# Shaping a nanobody against a DUF1904 domain-containing protein

An aspartate near the end of a helix marks this site on the target, a DUF1904 domain-containing protein. The starting nanobody curls its CDR2 backbone around that residue, while CDR1 and CDR3 meet the same helix.

Target sequence: MPHIVFRGITTEQLKHISKPLVEELAEICECGTDNFTLELPSSTFVFNGEEIEAFPLIEVKWFERGQEIRNRFAKAITTYVMDFGLPEVEVVFTVFTESAYYINGKHCAS

Starting nanobody: EVQLVESGGGLVQAGGSLRLSCAASGRTFIIDFMGWFRQAPGKERTFVARIGIIFGGTYYADSVKGRFTISRDNAKNTVYLQMNSLKPEDTAIYYCAAESKDSGVNEYDYWGQGTQVTVSS

Co-folded model of the target and the binder:
């Protein structure tokens, strides 16, 4: 159930990478591609009172799979996004707690 | 293993052009990026350009923007560096490099032997 939030790229860019990226991430996790949600929220970066353009920031929200899998996940995301011709990409991980994740009113720990 | 072989270096007058080639062979399916670096005598190796293997996005050092173009031919596993408006300061050994899935980001783990480019005034 990885939920991946992309900031600092365009809708066209995300659409272009979505299929091959999810196929690679699903192989890394040994799961189906239907387990992935990709989101592009509207965002504005502000620095020193001004709107600025920042390097892409990608947040992976998931159930923990260990450092080795996390490293491969981060490398794959970074590689695909850098392939747009970008010099820097940031990836951060946020871990779900199973008892705090609800689907139709039922948590994932049960 | 990946092997990289550069070609196309030579002597050229300032203002001229050269096209470098880098042919990749072996386990080429593991390559994520290919690029060019250069090393002038007594200097450290510096980045010139890179291209992504999946979508072909390019990134250039400021010193070569607008003059150099990196491109690739996926069918031949070959990357090119078209160098236009050459200057004496472009004189260097030019190295092809590849970043594989097994290395870290911006860590090039495969290197060619280098090809000499000399730009005369």
């Amino acid at each position: 159930m990885p939920h991946i939030v992309f900031r600092g790229i365009t809708t066209e860019q995300l659409k272009h990478i979505s299929k091959p990226l999810v196929e690679e991430l699903a192989e890394i996790c040994e799961c189906g591609t239907d387990n992935f949600t990709l989101e592009l929220p509207s965002s504005t970066f502000v620095f020193n009172g001004e709107e600025i353009e920042a390097f892409p920031l990608i947040e992976v929200k998931w159930f923990e799979r260990g450092q080795e899998i996390r490293n491969r996940f981060a490398k794959a995301i970074t590689t695909y996004v850098m392939d747009f011709g970008l010099p820097e990409v940031e990836v951060v991980f946020t871990v779900f707690t199973e008892s705090a994740y609800y689907i139709n009113g039922k948590h994932c720990a049960s | 293993e990946v092997q990289l072989v550069e070609s196309g270096g030579g002597l050229v007058q300032a203002g001229g052009s050269l096209r470098l080639s880098c042919a990749a062979s072996g386990r080429t399916f593991i390559i994520d990026f290919m690029g060019w670096f250069r090393q002038a005598p007594g200097k450290e190796r510096t980045f010139v350009a890179r291209i992504g293997i999946i979508f072909g996005g390019t990134y250039y050092a400021d010193s070569v923007k607008g003059r150099f173009t990196i491109s690739r031919d996926n069918a031949k596993n070959t990357v090119y560096l078209q160098m236009n408006s050459l200057k004496p300061e472009d004189t260097a050994i030019y190295y092809c490099a590849a970043e594989s899935k097994d290395s870290g980001v911006n860590e090039y783990d495969y290197w060619g032997q280098g090809t000499q480019v000399t730009v005369s005034s």

All structures and outcomes here are computed, and none has been checked by experiment. Numbering runs sequentially along each chain, without an antibody scheme, and the target's aspartate is Asp83. Each variant is built on the best design so far, the current lead, and compared with it.

1. What does R50F do to CDR2, where Arg50 hydrogen-bonds to the backbone of target Leu86? Result: predicted affinity is essentially unchanged, and the starting design remains the current lead. Phe50 rests against target Gly85 and Pro87, and binder Phe55 gains contact with target Phe84. The new packing may offset the lost bond.

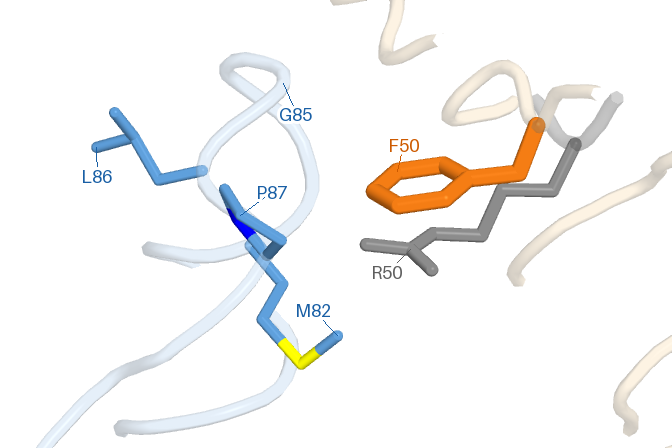
R50F beside target Met82, Gly85, Leu86 and Pro87, with the old side chain gray, the new one orange and target residues blue. Dashes in these pictures mark polar contacts in a single prediction; the text counts only contacts that most of the models share.

2. How does CDR2 take G52S+F55L+G56V? Gly52 grazes target Asp83, Phe55 and Gly56 make backbone hydrogen bonds to it, and Phe55 lies against target His16, Ile17, Tyr80 and Asp83. Result: the variant comes out far behind in the prediction and is dropped. No reliable binding arrangement emerges. Side chains at the glycine positions may crowd the loop, but no single replacement can be blamed.

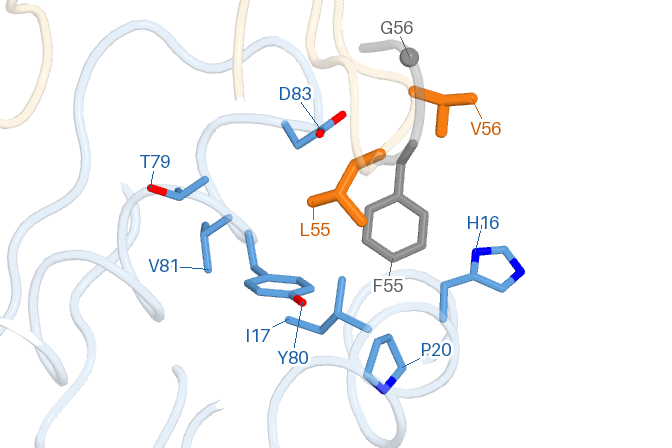
F55L and G56V, laid onto the earlier design's pose, near target His16, Ile17, Tyr80 and Asp83.

3. What about F55V alone, which removes that ring from target His16, Ile17, Tyr80 and Asp83? Result: predicted affinity rises, and this becomes the current lead. Val55 keeps the backbone bond and the packing with His16 and Asp83, trading Ile17 and Tyr80 for target Phe84. A compact hydrophobic group may sit more comfortably between these helices.

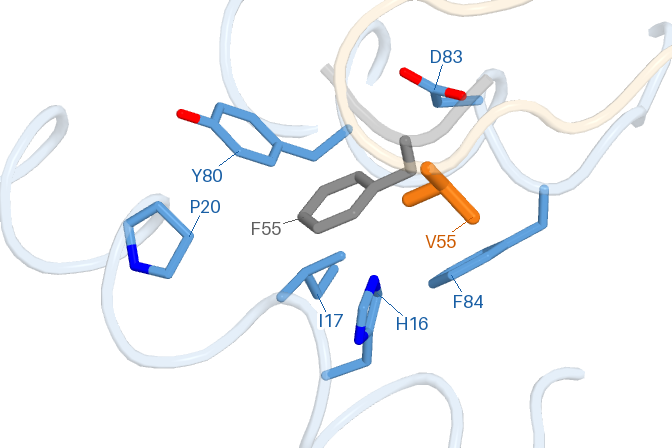
F55V with target His16, Ile17, Tyr80, Asp83 and Phe84.

4. CDR3's Ser100 only brushes target Lys75 in the current lead, so what follows from adding a negative charge with S100D? Result: the replacement is predicted to be harmful and is left out. Asp100 hardly reaches the lysine either, although binder Asp32 gains a salt bridge to it and binder Lys101 a backbone hydrogen bond. These contacts do not explain the decline.

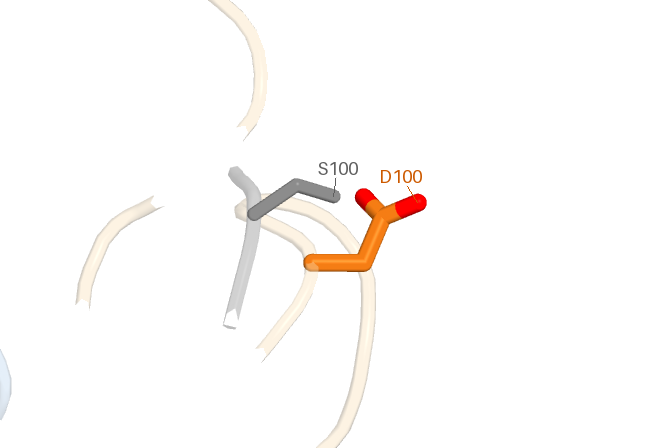
S100D, with no target residue close enough to be drawn.

5. How does V55P fare, given that Val55 touches target His16, Asp83 and Phe84 and bonds to Asp83 through its backbone? Result: predicted affinity falls steeply, so valine stays. The nanobody cannot be placed with confidence. Proline has no amide hydrogen to donate and restricts the backbone, either of which could disrupt the hold on Asp83.

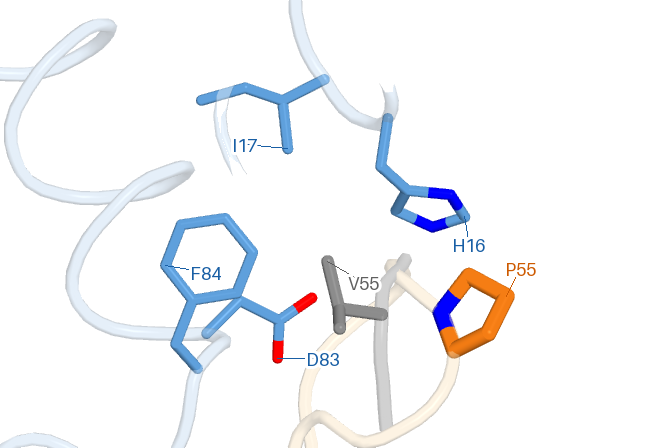
V55P with target His16, Ile17, Asp83 and Phe84.

6. What happens when V105A trims a CDR3 side chain that leans on target Lys75, Thr78 and Met82? Result: the replacement is predicted to be harmless, but it is not adopted. Ala105 still meets Lys75 and Thr78, suggesting that this position's contact with Met82 adds little.

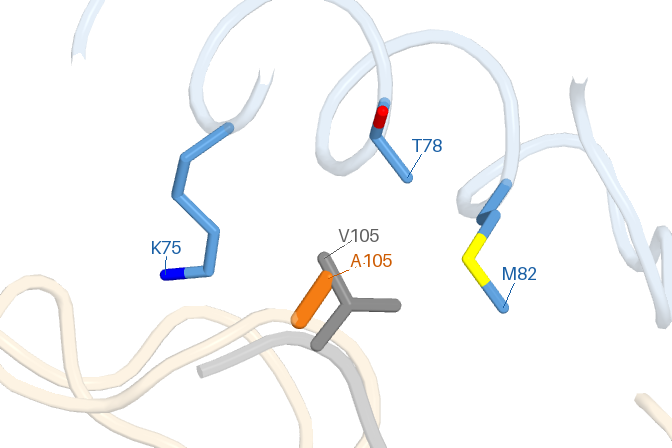
V105A with target Lys75, Thr78 and Met82.

7. Does I53M matter in CDR2, where the backbone of Ile53 hydrogen-bonds to target Asp83? Result: the variant is about level by the score, and the current lead stands. Met53 keeps the bond, which plausibly depends little on the side chain. Elsewhere, binder Asp32 and Lys101 gain bonds to target Lys75, and Lys101 settles against target Glu24, without evident benefit.

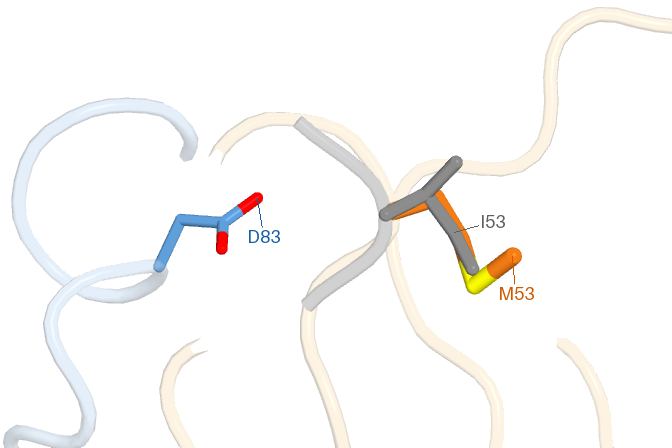
I53M beside target Asp83.

8. CDR3's Lys101 skims target Glu24 and Lys75 in the current lead, so what does K101R change? Result: predicted affinity holds roughly steady, and lysine is retained. Arg101 forms a salt bridge with Glu24, whose value may be cancelled by the cost of pulling both charges out of water.

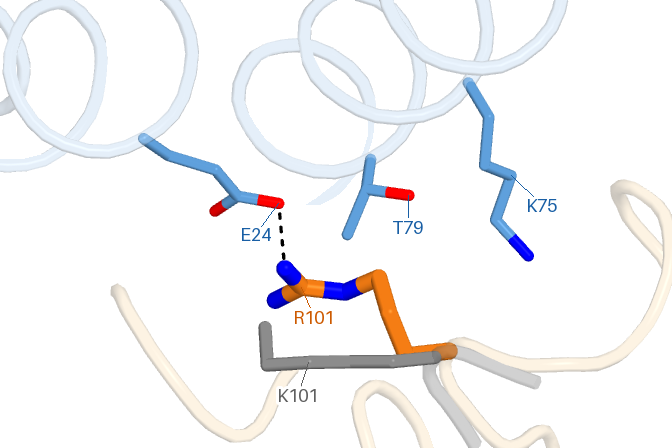
K101R with target Glu24, Lys75 and Thr79.

9. What comes of G104E, which puts an acid where CDR3's Gly104 faintly contacts target Lys75? Result: it is computed to be neutral and is not carried forward. Glu104 finds no lasting partner on the target and may face solvent, while binder Lys101 gains a backbone bond to Lys75.

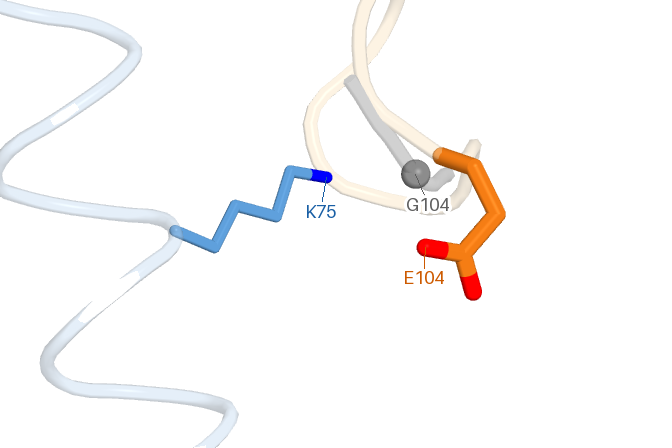
G104E near target Lys75.

10. How does F33S affect CDR1, where Phe33 covers target Thr79, Met82 and Asp83? Result: the variant is markedly inferior by the score and is discarded. Ser33 makes no steady contact, and binder Gly57 loses a backbone bond to Asp83. Binder Asp32 gains a salt bridge to target Lys75 and binder Ile54 now presses on Asp83, but these do not compensate. The ring probably both shields the helix surface and supports CDR2.

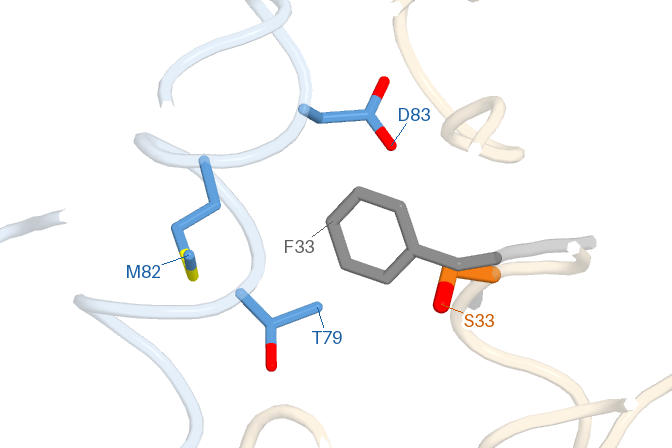
F33S with target Thr79, Met82 and Asp83.

11. What does M34V+I53M+S100T do, with a replacement in each CDR? Met34 has no stable target contact, Ile53 bonds through its backbone to target Asp83, and Ser100 grazes target Lys75. Result: the variant comes out ahead in the prediction and becomes the current lead. Val34 stays off the target, Met53 keeps its bond, and Thr100 makes a backbone hydrogen bond to Lys75. Since I53M alone was neutral, the other two may help by settling the loops, though neither is tested separately.

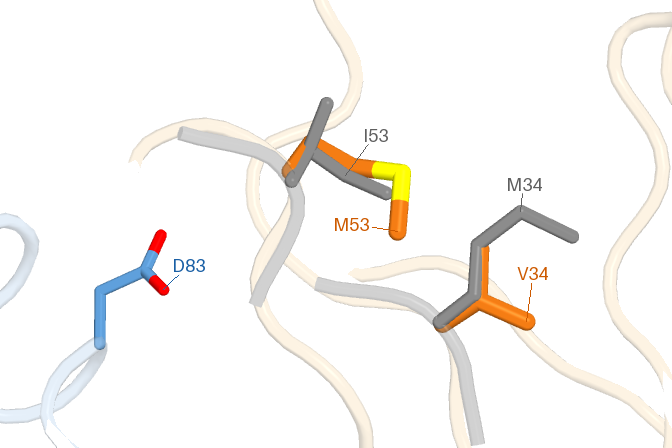
I53M and M34V with target Asp83.

12. Where does D32N+V55I+G57L take the design? CDR1's Asp32 now forms a salt bridge with target Lys75 and touches Thr79. Val55 meets target His16, Asp83 and Phe84, and both it and Gly57 make backbone bonds to Asp83. Result: the combination is computed to be strongly unfavorable and is set aside. No dependable model of the complex results. Charge loss or crowding in CDR2 could be responsible.

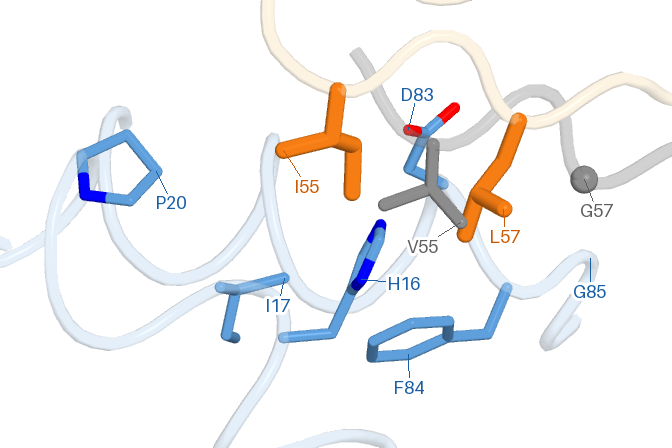
V55I and G57L with target His16, Ile17, Asp83, Phe84 and Gly85.

13. What is the effect of F33L+Y59G+S103Q? Phe33 lies over target Thr79, Met82 and Asp83, CDR2's Tyr59 rests on target Pro87, and the backbone of CDR3's Ser103 bonds to target Lys75. Result: predicted affinity falls sharply, leaving the current lead in place. The binding geometry is too uncertain to read, but removing two aromatic rings is a plausible cause.

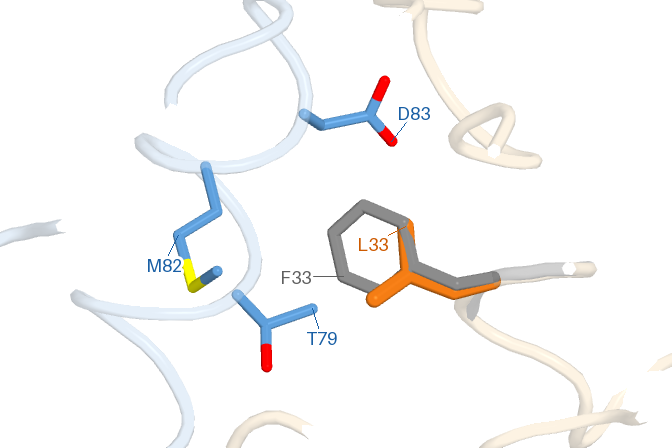
F33L, laid onto the earlier design's pose, with target Thr79, Met82 and Asp83.

14. How does CDR2 respond to V55T+G57M+Y59T? Val55 and Gly57 hold target Asp83 through their backbones, Val55 also meets target His16 and Phe84, and Tyr59 contacts target Pro87. Result: by the score this variant is far inferior, and it is not kept. It yields no trustworthy placement. Lost hydrophobic packing and added bulk at position 57 may both contribute.

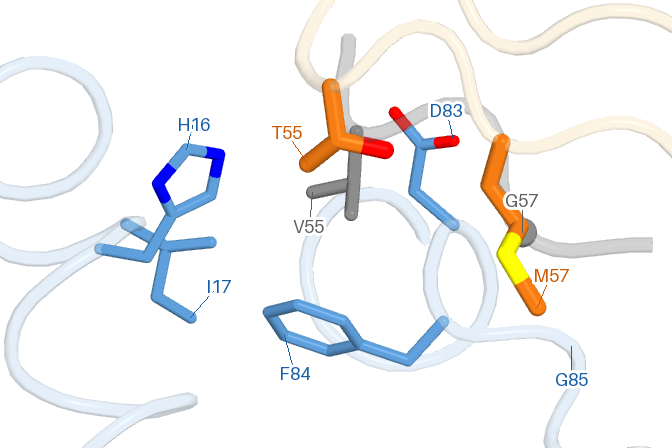
V55T and G57M with target His16, Ile17, Asp83, Phe84 and Gly85.

15. What happens with D32K+G56A+G104S? Asp32 pairs with target Lys75 and touches Thr79, Gly56 makes a backbone bond to target Asp83, and Gly104 brushes Lys75. Result: the set is predicted to be very harmful and is rejected. Lys32 keeps the Thr79 contact but loses the salt bridge. Ala56 and Ser104 preserve the old contacts, and binder Ile54 adds packing against Asp83. Repulsion between Lys32 and target Lys75 is a likely factor, though replacing the glycines could also strain the loops.

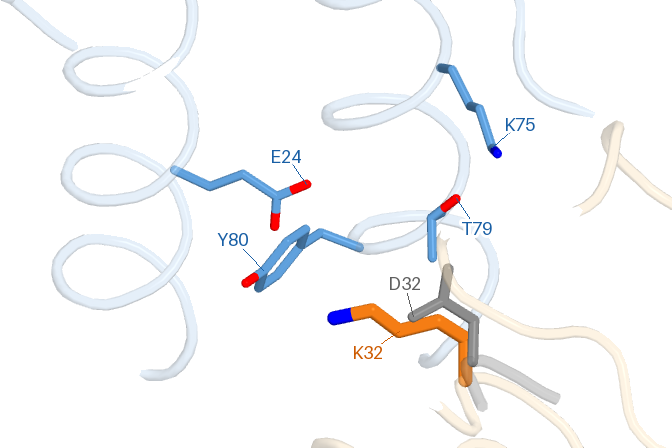
D32K with target Glu24, Lys75, Thr79 and Tyr80.

16. What does R50Y+G52D+G104E bring? Arg50 bonds to the backbone of target Leu86, while Gly52 and Gly104 lightly touch target Asp83 and Lys75, respectively. Result: the variant lands far behind in the prediction, and the current lead is unchanged. No convincing docked arrangement appears. G104E and another aromatic at position 50 were each neutral earlier, so suspicion falls on Asp52, an acid next to target Asp83, though this remains an inference.

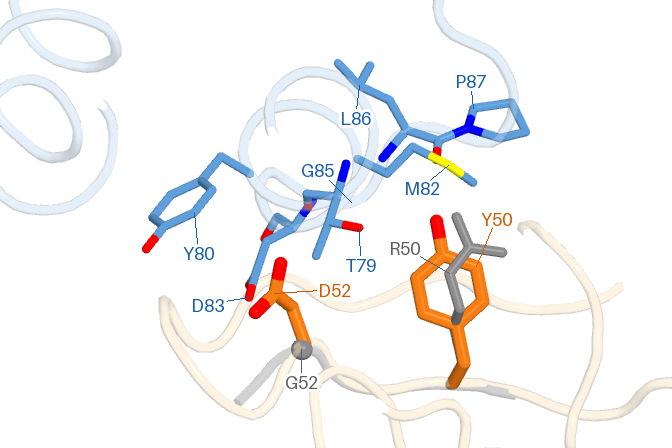
R50Y and G52D, laid onto the earlier design's pose, near target Met82, Asp83, Leu86 and Pro87.

The best design overall is variant 11, which carries M34V+I53M+F55V+S100T relative to the start. It is far superior to the starting nanobody by the score, and its interface is predicted with moderate confidence.

Final nanobody: EVQLVESGGGLVQAGGSLRLSCAASGRTFIIDFVGWFRQAPGKERTFVARIGMIVGGTYYADSVKGRFTISRDNAKNTVYLQMNSLKPEDTAIYYCAAETKDSGVNEYDYWGQGTQVTVSS

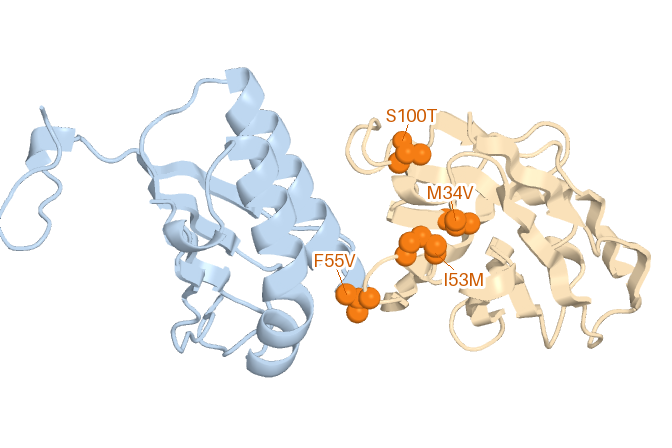
The whole final complex, with the target pale blue, the binder pale orange and the side chains that differ from the start as orange spheres.

The predictions favor a binder that holds target Asp83 with the backbone of CDR2 residues 53 to 57. At binder position 55 they prefer compact, hydrophobic valine to phenylalanine, and strongly disfavor proline. Glycine looks safest at 52, 56 and 57, although these were only replaced in combinations.

Around that loop, the favored design keeps aromatic Phe33 over target Thr79 and Met82, Ile54 against target Tyr80, and Tyr59 on target Pro87. It meets target Lys75 with acidic Asp32 and Glu99 and the backbones of Thr100 and Ser103. Binder positions 50, 53, 101, 104 and 105 each tolerate the single replacement tried. The predictions argue against shrinking Phe33 to serine or putting aspartate at 100 and, less directly, against a positive charge at 32 or added bulk or negative charge at the CDR2 glycines.